# Designing a Nanobody Against a YCII-Related Domain

Target, a YCII-related domain-containing protein from Agaricomycetes (possibly a single domain of it): MSAASTADCAPKKHLFMVYAPDKTEEGTLARRLAVREQHLAASKPRHESGLTRVGGMFTTPEGVTSPDAPKHMLGSLMIYEAESIEQVKEIIENDIYYTSGVWDPARMVIAPFFTGHPI

Starting nanobody (VHH, 123 residues): QVQLVESGGGLVQAGGSLRLSCAASGRTFSTYVMGWFRQAPGKERESVAAISRSGGAAHYADSVKGRFTISRDNSKNTVYLQMNSLKPEDTAVYYCAAVSEKDVDGDGLKFYWGQGTQVTVSS

Predicted complex (target, then binder):
């Protein structure tokens, strides 16, 4: 029964991108610092299981102009391999960067992601 | 690079006060978000307070809100932690940290740590 219909019953996984810019108000980076340890602890199992395929932060362009260039953080970027967009939304909305007000929900984008090259 | 040296720790009775200082040397102090962390014996290091580059915004752990105040003086390259109404639970090594934004593994931040200063609150 289950073996014969595994392909039909097996949950398909898809890639989802999350563009999670930080709020721009003063104090946001201090808030990010204060909750960072909790965020990383919650994120670690997802990286280890492969649910998080890509995770990182992005900066203003001057961050790559020299090795010593200041890196001004703008937010987080993730690519998740998950069964549904609702699973990804739940991960994001329960993240302490979301609940404590580090990420800006008004500018956030969560969307299916399709690539011609493996990541 | 920035080098951080904490001072002002010591032994104090419950209900008392201490003021920690963290002197920074090296690169421009005003470009860092600053924080205070603490580690009690047998426990993980935890955030206590953090302050924005300008000093205009501060964030505190719930356990210290209303009792501790973080401040900074960018002209003296110094961050402070005023600790009032101290409790035995506040006993820990207190660490100053400077955070530089950087592009690193995952969403990591580059931290510069001081050596720590012991605060002991007796009952």
């Amino acid at each position: 029964m289950s073996a014969a219909s595994t392909a039909d019953c097996a949950p398909k996984k898809h890639l989802f991108m999350v563009y999670a810019p930080d709020k721009t108000e003063e104090g946001t980076l201090a808030r990010r610092l204060a909750v960072r340890e909790q965020h990383l602890a919650a994120s670690k199992p997802r990286h280890e299981s492969g649910l998080t395929r890509v995770g990182g932060m992005f900066t203003t362009p001057e961050g790559v102009t020299s090795p010593d260039a200041p890196k001004h953080m703008l937010g987080s970027l993730m690519i998740y391999e998950a069964e549904s967009i609702e699973q990804v939304k739940e991960i994001i909305e329960n993240d302490i960067y979301y609940t404590s007000g580090v990420w800006d929900p008004a500018r956030m984008v969560i969307a299916p992601f399709f690539t011609g090259h493996p990541i | 690079q920035v080098q951080l040296v904490e001072s002002g720790g010591g032994l104090v009775q419950a209900g008392g006060s201490l003021r920690l200082s963290c002197a920074a040397s090296g690169r421009t102090f005003s470009t860092y978000v600053m924080g205070w962390f603490r580690q009690a014996p047998g426990k993980e290091r935890e955030s206590v307070a953090a302050i924005s580059r300008s000093g205009g915004a501060a964030h505190y752990a719930d356990s210290v809100k209303g009792r501790f105040t973080i401040s900074r003086d960018n002209s003296k390259n110094t961050v402070y932690l005023q600790m009032n109404s101290l409790k035995p639970e506040d006993t820990a090594v207190y660490y100053c940290a400077a955070v530089s934004e950087k592009d690193v593994d995952g969403d990591g931040l580059k931290f510069y740590w001081g050596q720590g200063t012991q605060v002991t609150v007796s009952s």

The site on the target includes a helical stretch: Gly27, Leu29, Ala30, Arg31, Arg32, Leu33, Ala34, Arg36 and Glu37. It also takes in Gly55 and Met57 on a strand, and the loop residues Glu26, Pro70, Lys71, His72 and Met73. Numbering runs sequentially along each chain and follows no antibody scheme.

All structures and outcomes here are computed, and none has been confirmed by experiment. Each step makes one substitution in the working design, meaning the best nanobody so far, and is judged against it.

## Step 1: Lys102Tyr

What happens when a lysine in the binder's CDR3 becomes tyrosine?

Prediction: The modelled interaction gets stronger. The starting nanobody has no reliable placement on the target, whereas the variant settles with Tyr102 against the target's Pro70. Aromatic rings often stack well on proline, and a flexible, positively charged lysine may be less at home beside the target's Lys71. With no earlier pose to compare, this remains an inference. Tyr102 joins the working design.

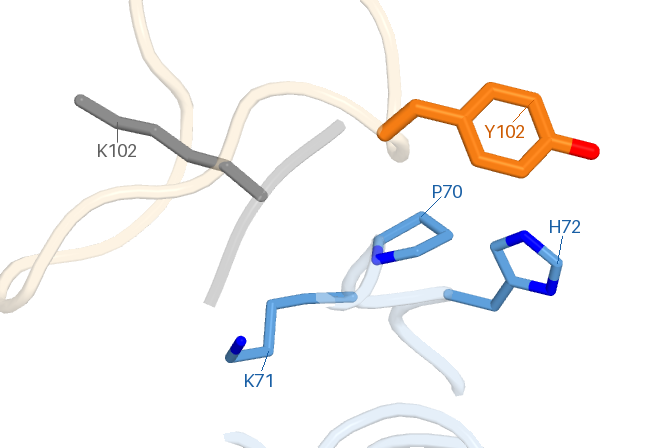
Lys102Tyr near the target's Pro70, Lys71 and His72, with the old binder laid onto the new pose, the old side chain gray, the new one orange and target residues blue. Only one of the repeated predictions is pictured each time, with dashes for its possible hydrogen bonds; the text follows the consensus of the predictions, so the two can differ.

## Step 2: Tyr102Gln

How does the design respond to glutamine at the same CDR3 position?

Prediction: It is predicted to bind more weakly. Gln102 still lies against the target's Pro70, adds contact with His72 and forms a backbone-to-backbone hydrogen bond with Lys71. Elsewhere, the binder's Ser52 stops packing against the target's Glu26. The added contacts may be poor compensation for losing a flat ring on the proline. Tyr102 stays.

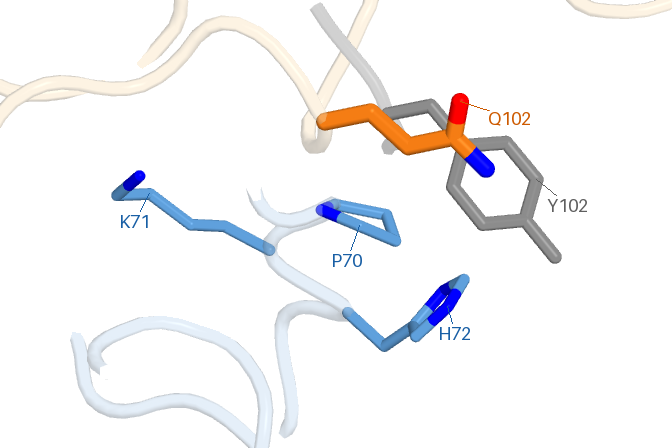
Tyr102Gln beside the target's Pro70, Lys71 and His72.

## Step 3: Val33Ile

What does one extra carbon do at the binder's position 33, in CDR1?

Prediction: The modelled interaction gets much weaker. Val33 nestles against Leu29, Ala30 and Leu33 on the target helix, but with isoleucine the nanobody no longer finds a convincing pose. Both side chains are hydrophobic and branched, so the likely difficulty is a lack of room. The working design keeps valine.

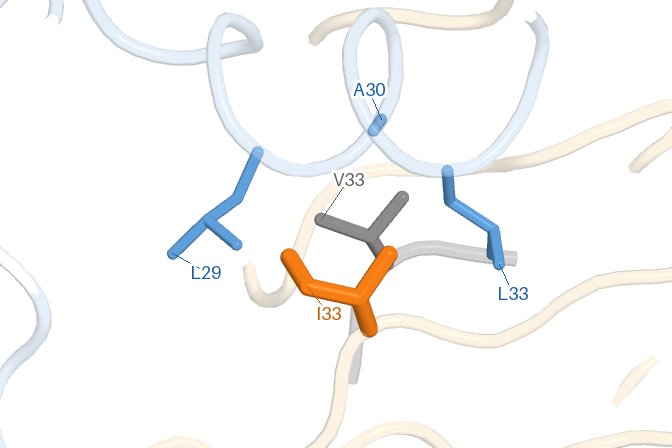
Val33Ile with the target's Leu29, Ala30 and Leu33.

## Step 4: Asp107Glu

What follows from lengthening an acidic side chain in CDR3?

Prediction: The variant is expected to bind more weakly. Asp107 forms a salt bridge with the target's Arg36, while Glu107 only grazes that arginine. The binder's Val99 gains contact with the target's Leu29, which does not offset the change. The charge is the same, so the extra methylene probably puts the carboxylate in a less useful place. Asp107 is retained.

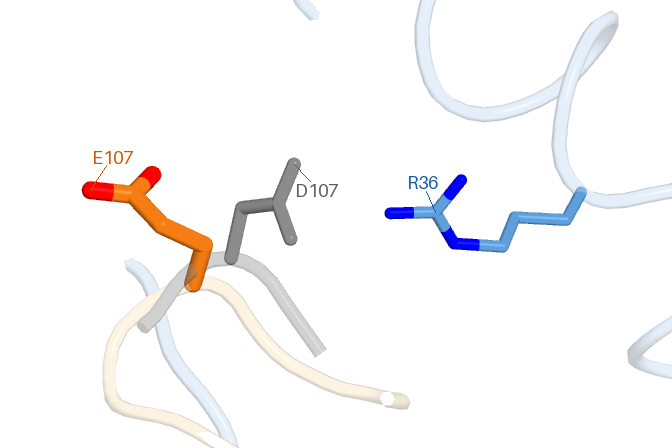
Asp107Glu next to the target's Arg36.

## Step 5: Ala57Tyr

How does a large aromatic residue fare in place of an alanine in CDR2?

Prediction: The design is predicted to bind more tightly. Ala57 scarcely reaches the target's Gly27. Tyr57 spreads over Gly27, Ala30 and Arg31 and hydrogen-bonds to Arg31, while the binder's His59 gives up its own contact with that arginine. Glycine and alanine leave a shallow surface on a helix, which a ring plausibly covers well, and tyrosine brings a polar group too. Tyr57 is carried forward.

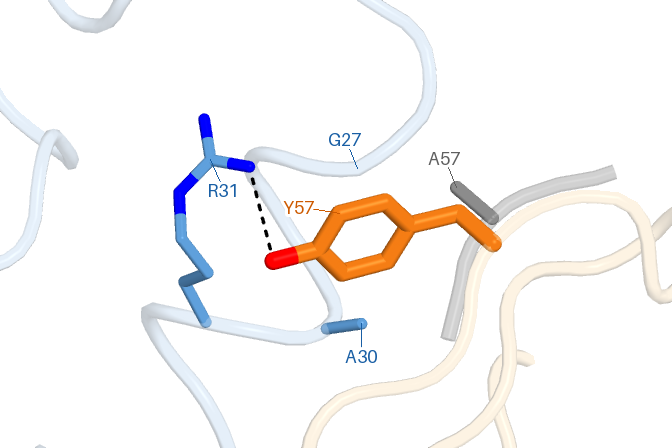
Ala57Tyr with the target's Gly27, Ala30 and Arg31.

## Step 6: Phe111Tyr

What is the effect of adding a hydroxyl to this CDR3 ring?

Prediction: The modelled interaction gets stronger. Both phenylalanine and tyrosine rest against the target's Leu33 and Arg36, where a ring can meet the leucine and the long stem of the arginine. No new hydrogen bond appears, so the contacts do not explain the gain. Tyr111 enters the working design.

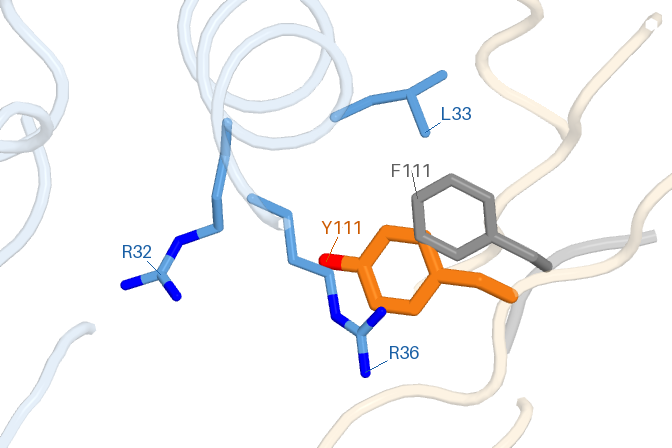
Phe111Tyr near the target's Arg32, Leu33 and Arg36.

## Step 7: Ile51Leu

What happens when an isoleucine in CDR2 is exchanged for its isomer?

Prediction: The modelled interaction is essentially unchanged. Either residue makes only glancing contact with the target's Ala30. A swap that preserves size and hydrophobicity at so marginal a position probably changes little that the target encounters. The working design keeps Ile51.

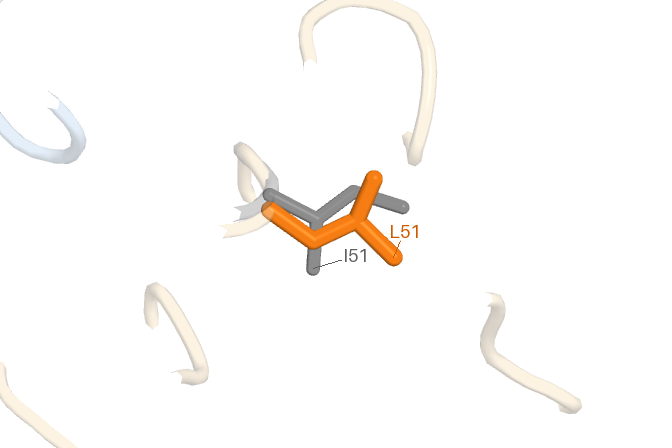
Ile51Leu, with no target residue close enough to be drawn.

## Step 8: Val33Ser

How does a small polar residue perform at position 33 in CDR1?

Prediction: The variant is predicted to bind more weakly. In the current working design, Val33 sits against the target's Leu29 and Ala30. Serine keeps Leu29 but loses Ala30, and its hydroxyl is a poor match for these nonpolar neighbours. Together with the isoleucine result, this suggests a space that needs filling but has little to spare. Val33 remains.

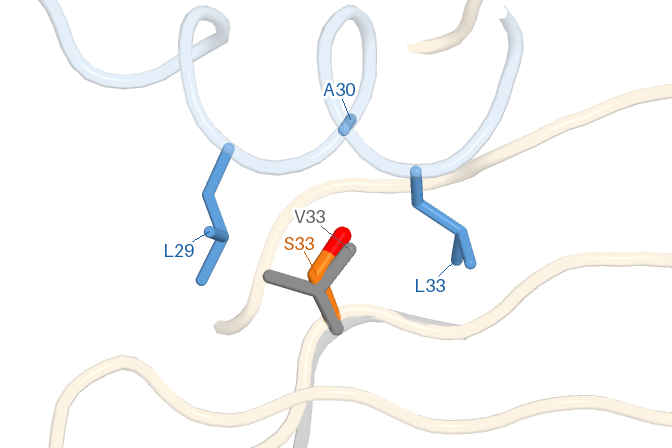
Val33Ser with the target's Leu29, Ala30 and Leu33.

## Step 9: Tyr111Leu

What does an aliphatic side chain do in place of the ring at CDR3 position 111?

Prediction: The expected binding is about the same. Leu111 meets the target's Leu33 and Arg36 just as tyrosine does, and the binder's Leu109 picks up contact with the target's Arg32. Neither a ring nor a hydroxyl therefore seems essential here, although the contacts leave it unclear why phenylalanine does less well. With no clear gain from leucine, Tyr111 stays.

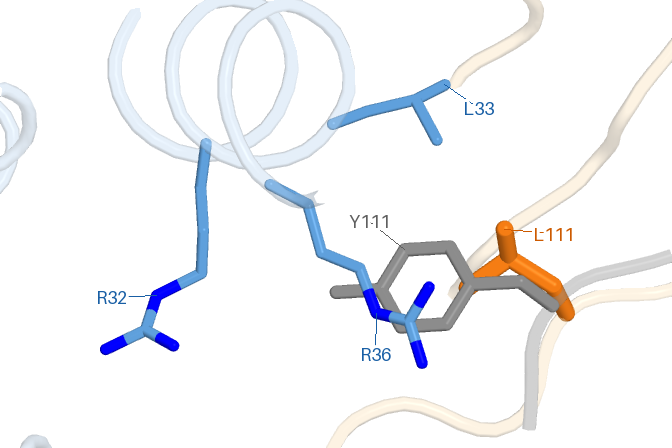
Tyr111Leu near the target's Arg32, Leu33 and Arg36.

## Step 10: Gly35Tyr

What comes of replacing a glycine at the end of CDR1 with tyrosine?

Prediction: The modelled interaction gets far weaker. Gly35 just brushes the target's Leu33, and the tyrosine variant has no dependable pose. Light contact need not mean free space. The absence of a side chain may be what lets the helix approach, or a ring may crowd the nanobody's own residues. Gly35 is kept.

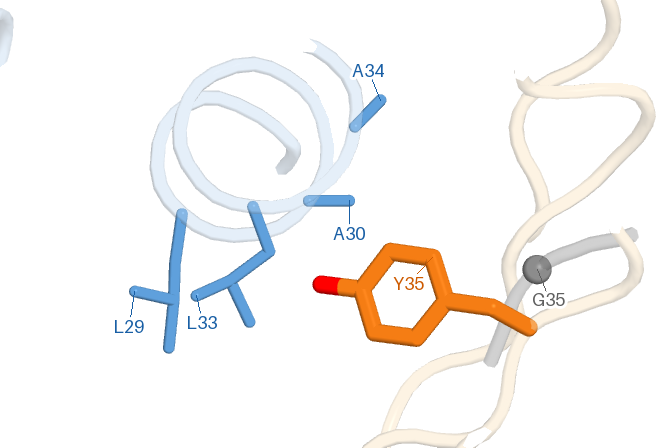
Gly35Tyr with the target's Leu29, Ala30, Leu33 and Ala34.

## Step 11: Tyr102Trp

How does a larger ring system compare with tyrosine at CDR3 position 102?

Prediction: It is predicted to bind more weakly. Tyr102 now lies against both Pro70 and His72 of the target, whereas tryptophan keeps only Pro70. The neighbouring binder residue, Glu101, gains a backbone-to-backbone hydrogen bond with the target's Lys71. Since lysine, glutamine and tryptophan all fall short, this loop appears to suit tyrosine's particular size and shape. Tyr102 is retained.

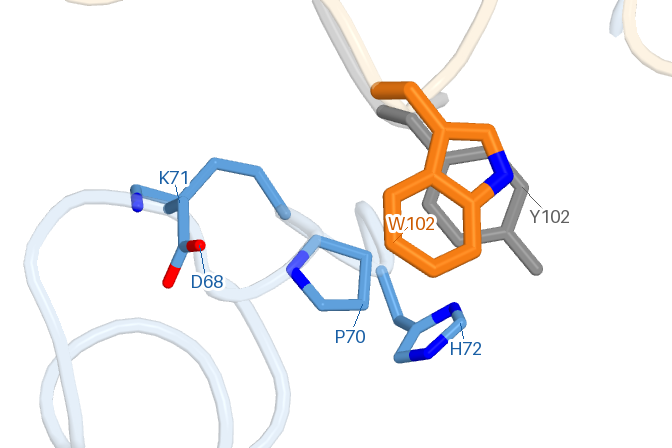
Tyr102Trp beside the target's Asp68, Pro70, Lys71 and His72.

## Step 12: Tyr57Thr

What happens when CDR2 position 57 carries its hydroxyl on a shorter side chain?

Prediction: The design is expected to bind much more weakly. Threonine still touches the target's Gly27 but loses Ala30 and Arg31, including the hydrogen bond. The binder's Glu101 also loses its hydrogen bond to the target's His72.

Other contacts appear without making up the difference: the binder's Val33 meets the target's Leu33, His59 returns to the target's Arg31, and Ser47 hydrogen-bonds to the backbone of the target's Ala34. Like alanine, threonine seems too short to span this patch. Tyr57 stays.

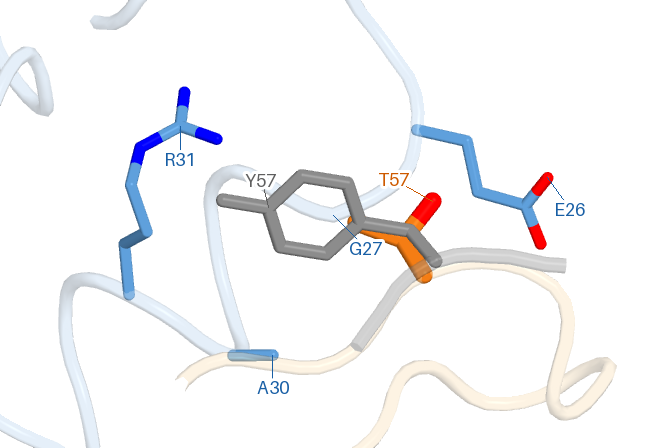
Tyr57Thr with the target's Glu26, Gly27, Ala30 and Arg31.

## Step 13: Val33Met

How does a long, flexible hydrophobic residue fare at position 33 in CDR1?

Prediction: The modelled interaction gets much weaker. Valine's fit against the target's Leu29 and Ala30 gives way to a complex with no trustworthy pose. Both larger residues tried here cost far more than the smaller serine, which points to a size limit that flexibility cannot overcome. The working design keeps Val33.

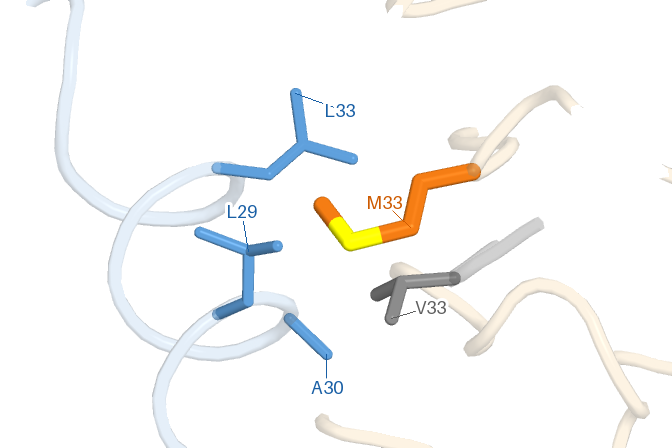
Val33Met with the target's Leu29, Ala30 and Leu33.

## Step 14: Ser52Arg

What is the effect of exchanging a CDR2 serine for arginine?

Prediction: The variant is predicted to bind far more weakly. Ser52 lies against the target's Glu26 and hydrogen-bonds to it, while the arginine variant cannot be placed with confidence. Arginine could in principle pair with a glutamate, but it is probably too long for a gap that serine already bridges. Ser52 remains.

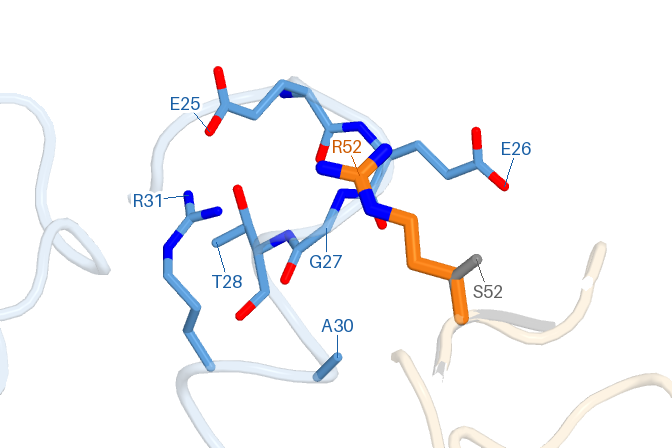
Ser52Arg, with the variant laid onto the earlier design's pose, near the target's Glu25, Glu26, Gly27, Thr28, Ala30 and Arg31.

## Step 15: Gly55Leu

What follows when the binder's Gly55, in CDR2, becomes leucine?

Prediction: The modelled interaction gets much weaker. Glycine hardly touches the target's Glu26, whereas leucine presses against it and adds a hydrogen bond involving the backbone. The binder's Val33 also gains the target's Leu33, and Ser47 bonds to the backbone of the target's Ala34. These gains do not explain the decline. Possibly the CDR2 turn needs a backbone shape that glycine adopts easily, or a greasy side chain sits poorly beside the glutamate. The binder keeps Gly55.

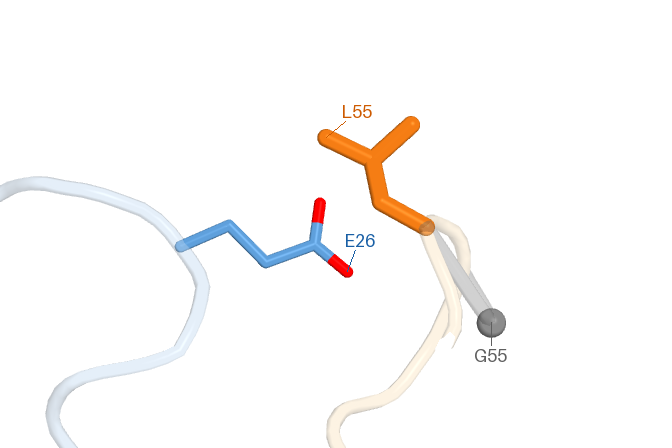
Gly55Leu next to the target's Glu26.

## Step 16: Tyr111Trp

How does tryptophan compare with tyrosine at CDR3 position 111?

Prediction: The design is expected to bind more weakly. Trp111 keeps contact with the target's Leu33 and Arg36, but the binder's Val99 comes away from the target's Leu29. Meanwhile the binder's Val33 gains the target's Leu33, Ser47 bonds to the backbone of the target's Ala34, and Glu101 forms a backbone-to-backbone hydrogen bond with the target's Lys71. This reshuffling suggests that the bulkier ring nudges the binder into a less favorable fit. Tyr111 stays.

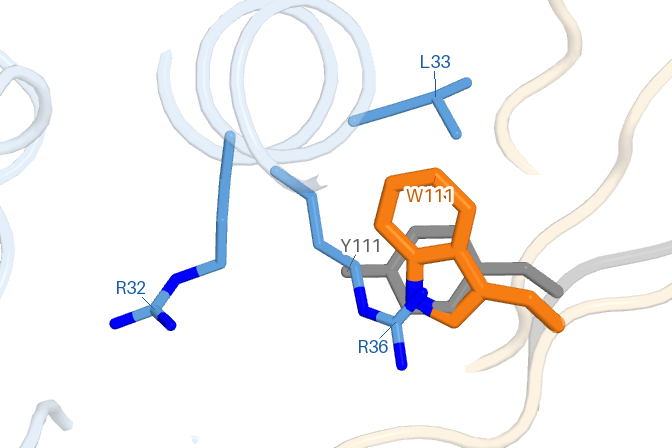
Tyr111Trp near the target's Arg32, Leu33 and Arg36.

## Step 17: Leu109Gly

What happens when a CDR3 leucine loses its side chain?

Prediction: The modelled interaction gets weaker. Leu109 packs against the target's Met73, while glycine only skims Met73 and Arg36. Elsewhere, the binder's Asp105 gains a salt bridge with the target's Arg36, Tyr102 a backbone-to-backbone hydrogen bond with the target's Lys71, and Val33 a contact with the target's Leu33. The lost hydrophobic packing, perhaps with a floppier loop, seems to outweigh these gains. Leu109 is retained.

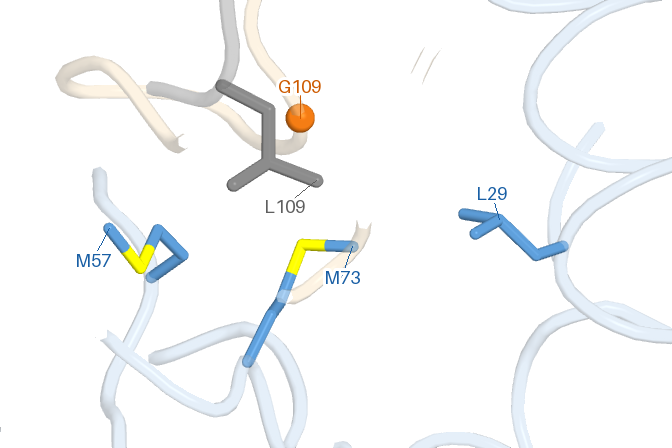
Leu109Gly with the target's Leu29, Met57 and Met73.

## The resulting design

The best design combines Lys102Tyr, Ala57Tyr and Phe111Tyr. It is predicted to bind far more tightly than the starting nanobody, though its modelled interface is only moderately confident.

Final sequence: QVQLVESGGGLVQAGGSLRLSCAASGRTFSTYVMGWFRQAPGKERESVAAISRSGGYAHYADSVKGRFTISRDNSKNTVYLQMNSLKPEDTAVYYCAAVSEYDVDGDGLKYYWGQGTQVTVSS

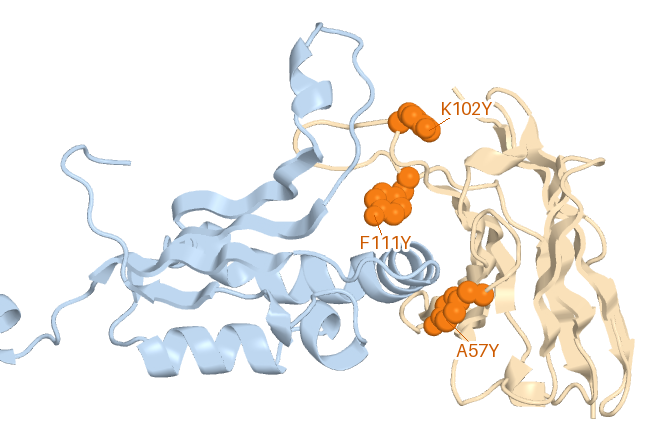
The whole final complex, with the target pale blue, the binder pale orange and the side chains that differ from the start shown as orange spheres.

## What this target wants from a binder

The predictions favor close, mostly nonpolar packing along the target helix. The binder's Val33 and Val99 share the target's Leu29, while Val99, Phe37 and Tyr111 surround the target's Leu33. Position 33 does best with valine, and position 111 with tyrosine or leucine. Tyr57 supplies the reach to cover the target's Gly27, Ala30 and Arg31 and to hydrogen-bond with the arginine.

At the target's 70–73 loop, the predictions favor tyrosine at binder position 102, against Pro70 and His72, and a hydrophobic side chain at 109, against Met73. Near the target's Glu26 they favor a compact CDR2, with Ser52 and Ser54 forming hydrogen bonds and glycine at 55. Aspartate is preferred to glutamate at 107, although its earlier salt bridge is not among the final contacts. The final model also pairs the binder's Arg45 and Trp113 with the target's Glu37, Glu101 with His72, and Val104 with Met57 and Lys71, but no substitution tests those positions.

The predictions argue against extra bulk at binder positions 33, 35, 52 and 55, tryptophan at 102 or 111, and smaller side chains at 33, 57 or 109. Several variants gain contacts yet are predicted to bind more weakly, so the fit of each side chain appears to matter more than how much it touches.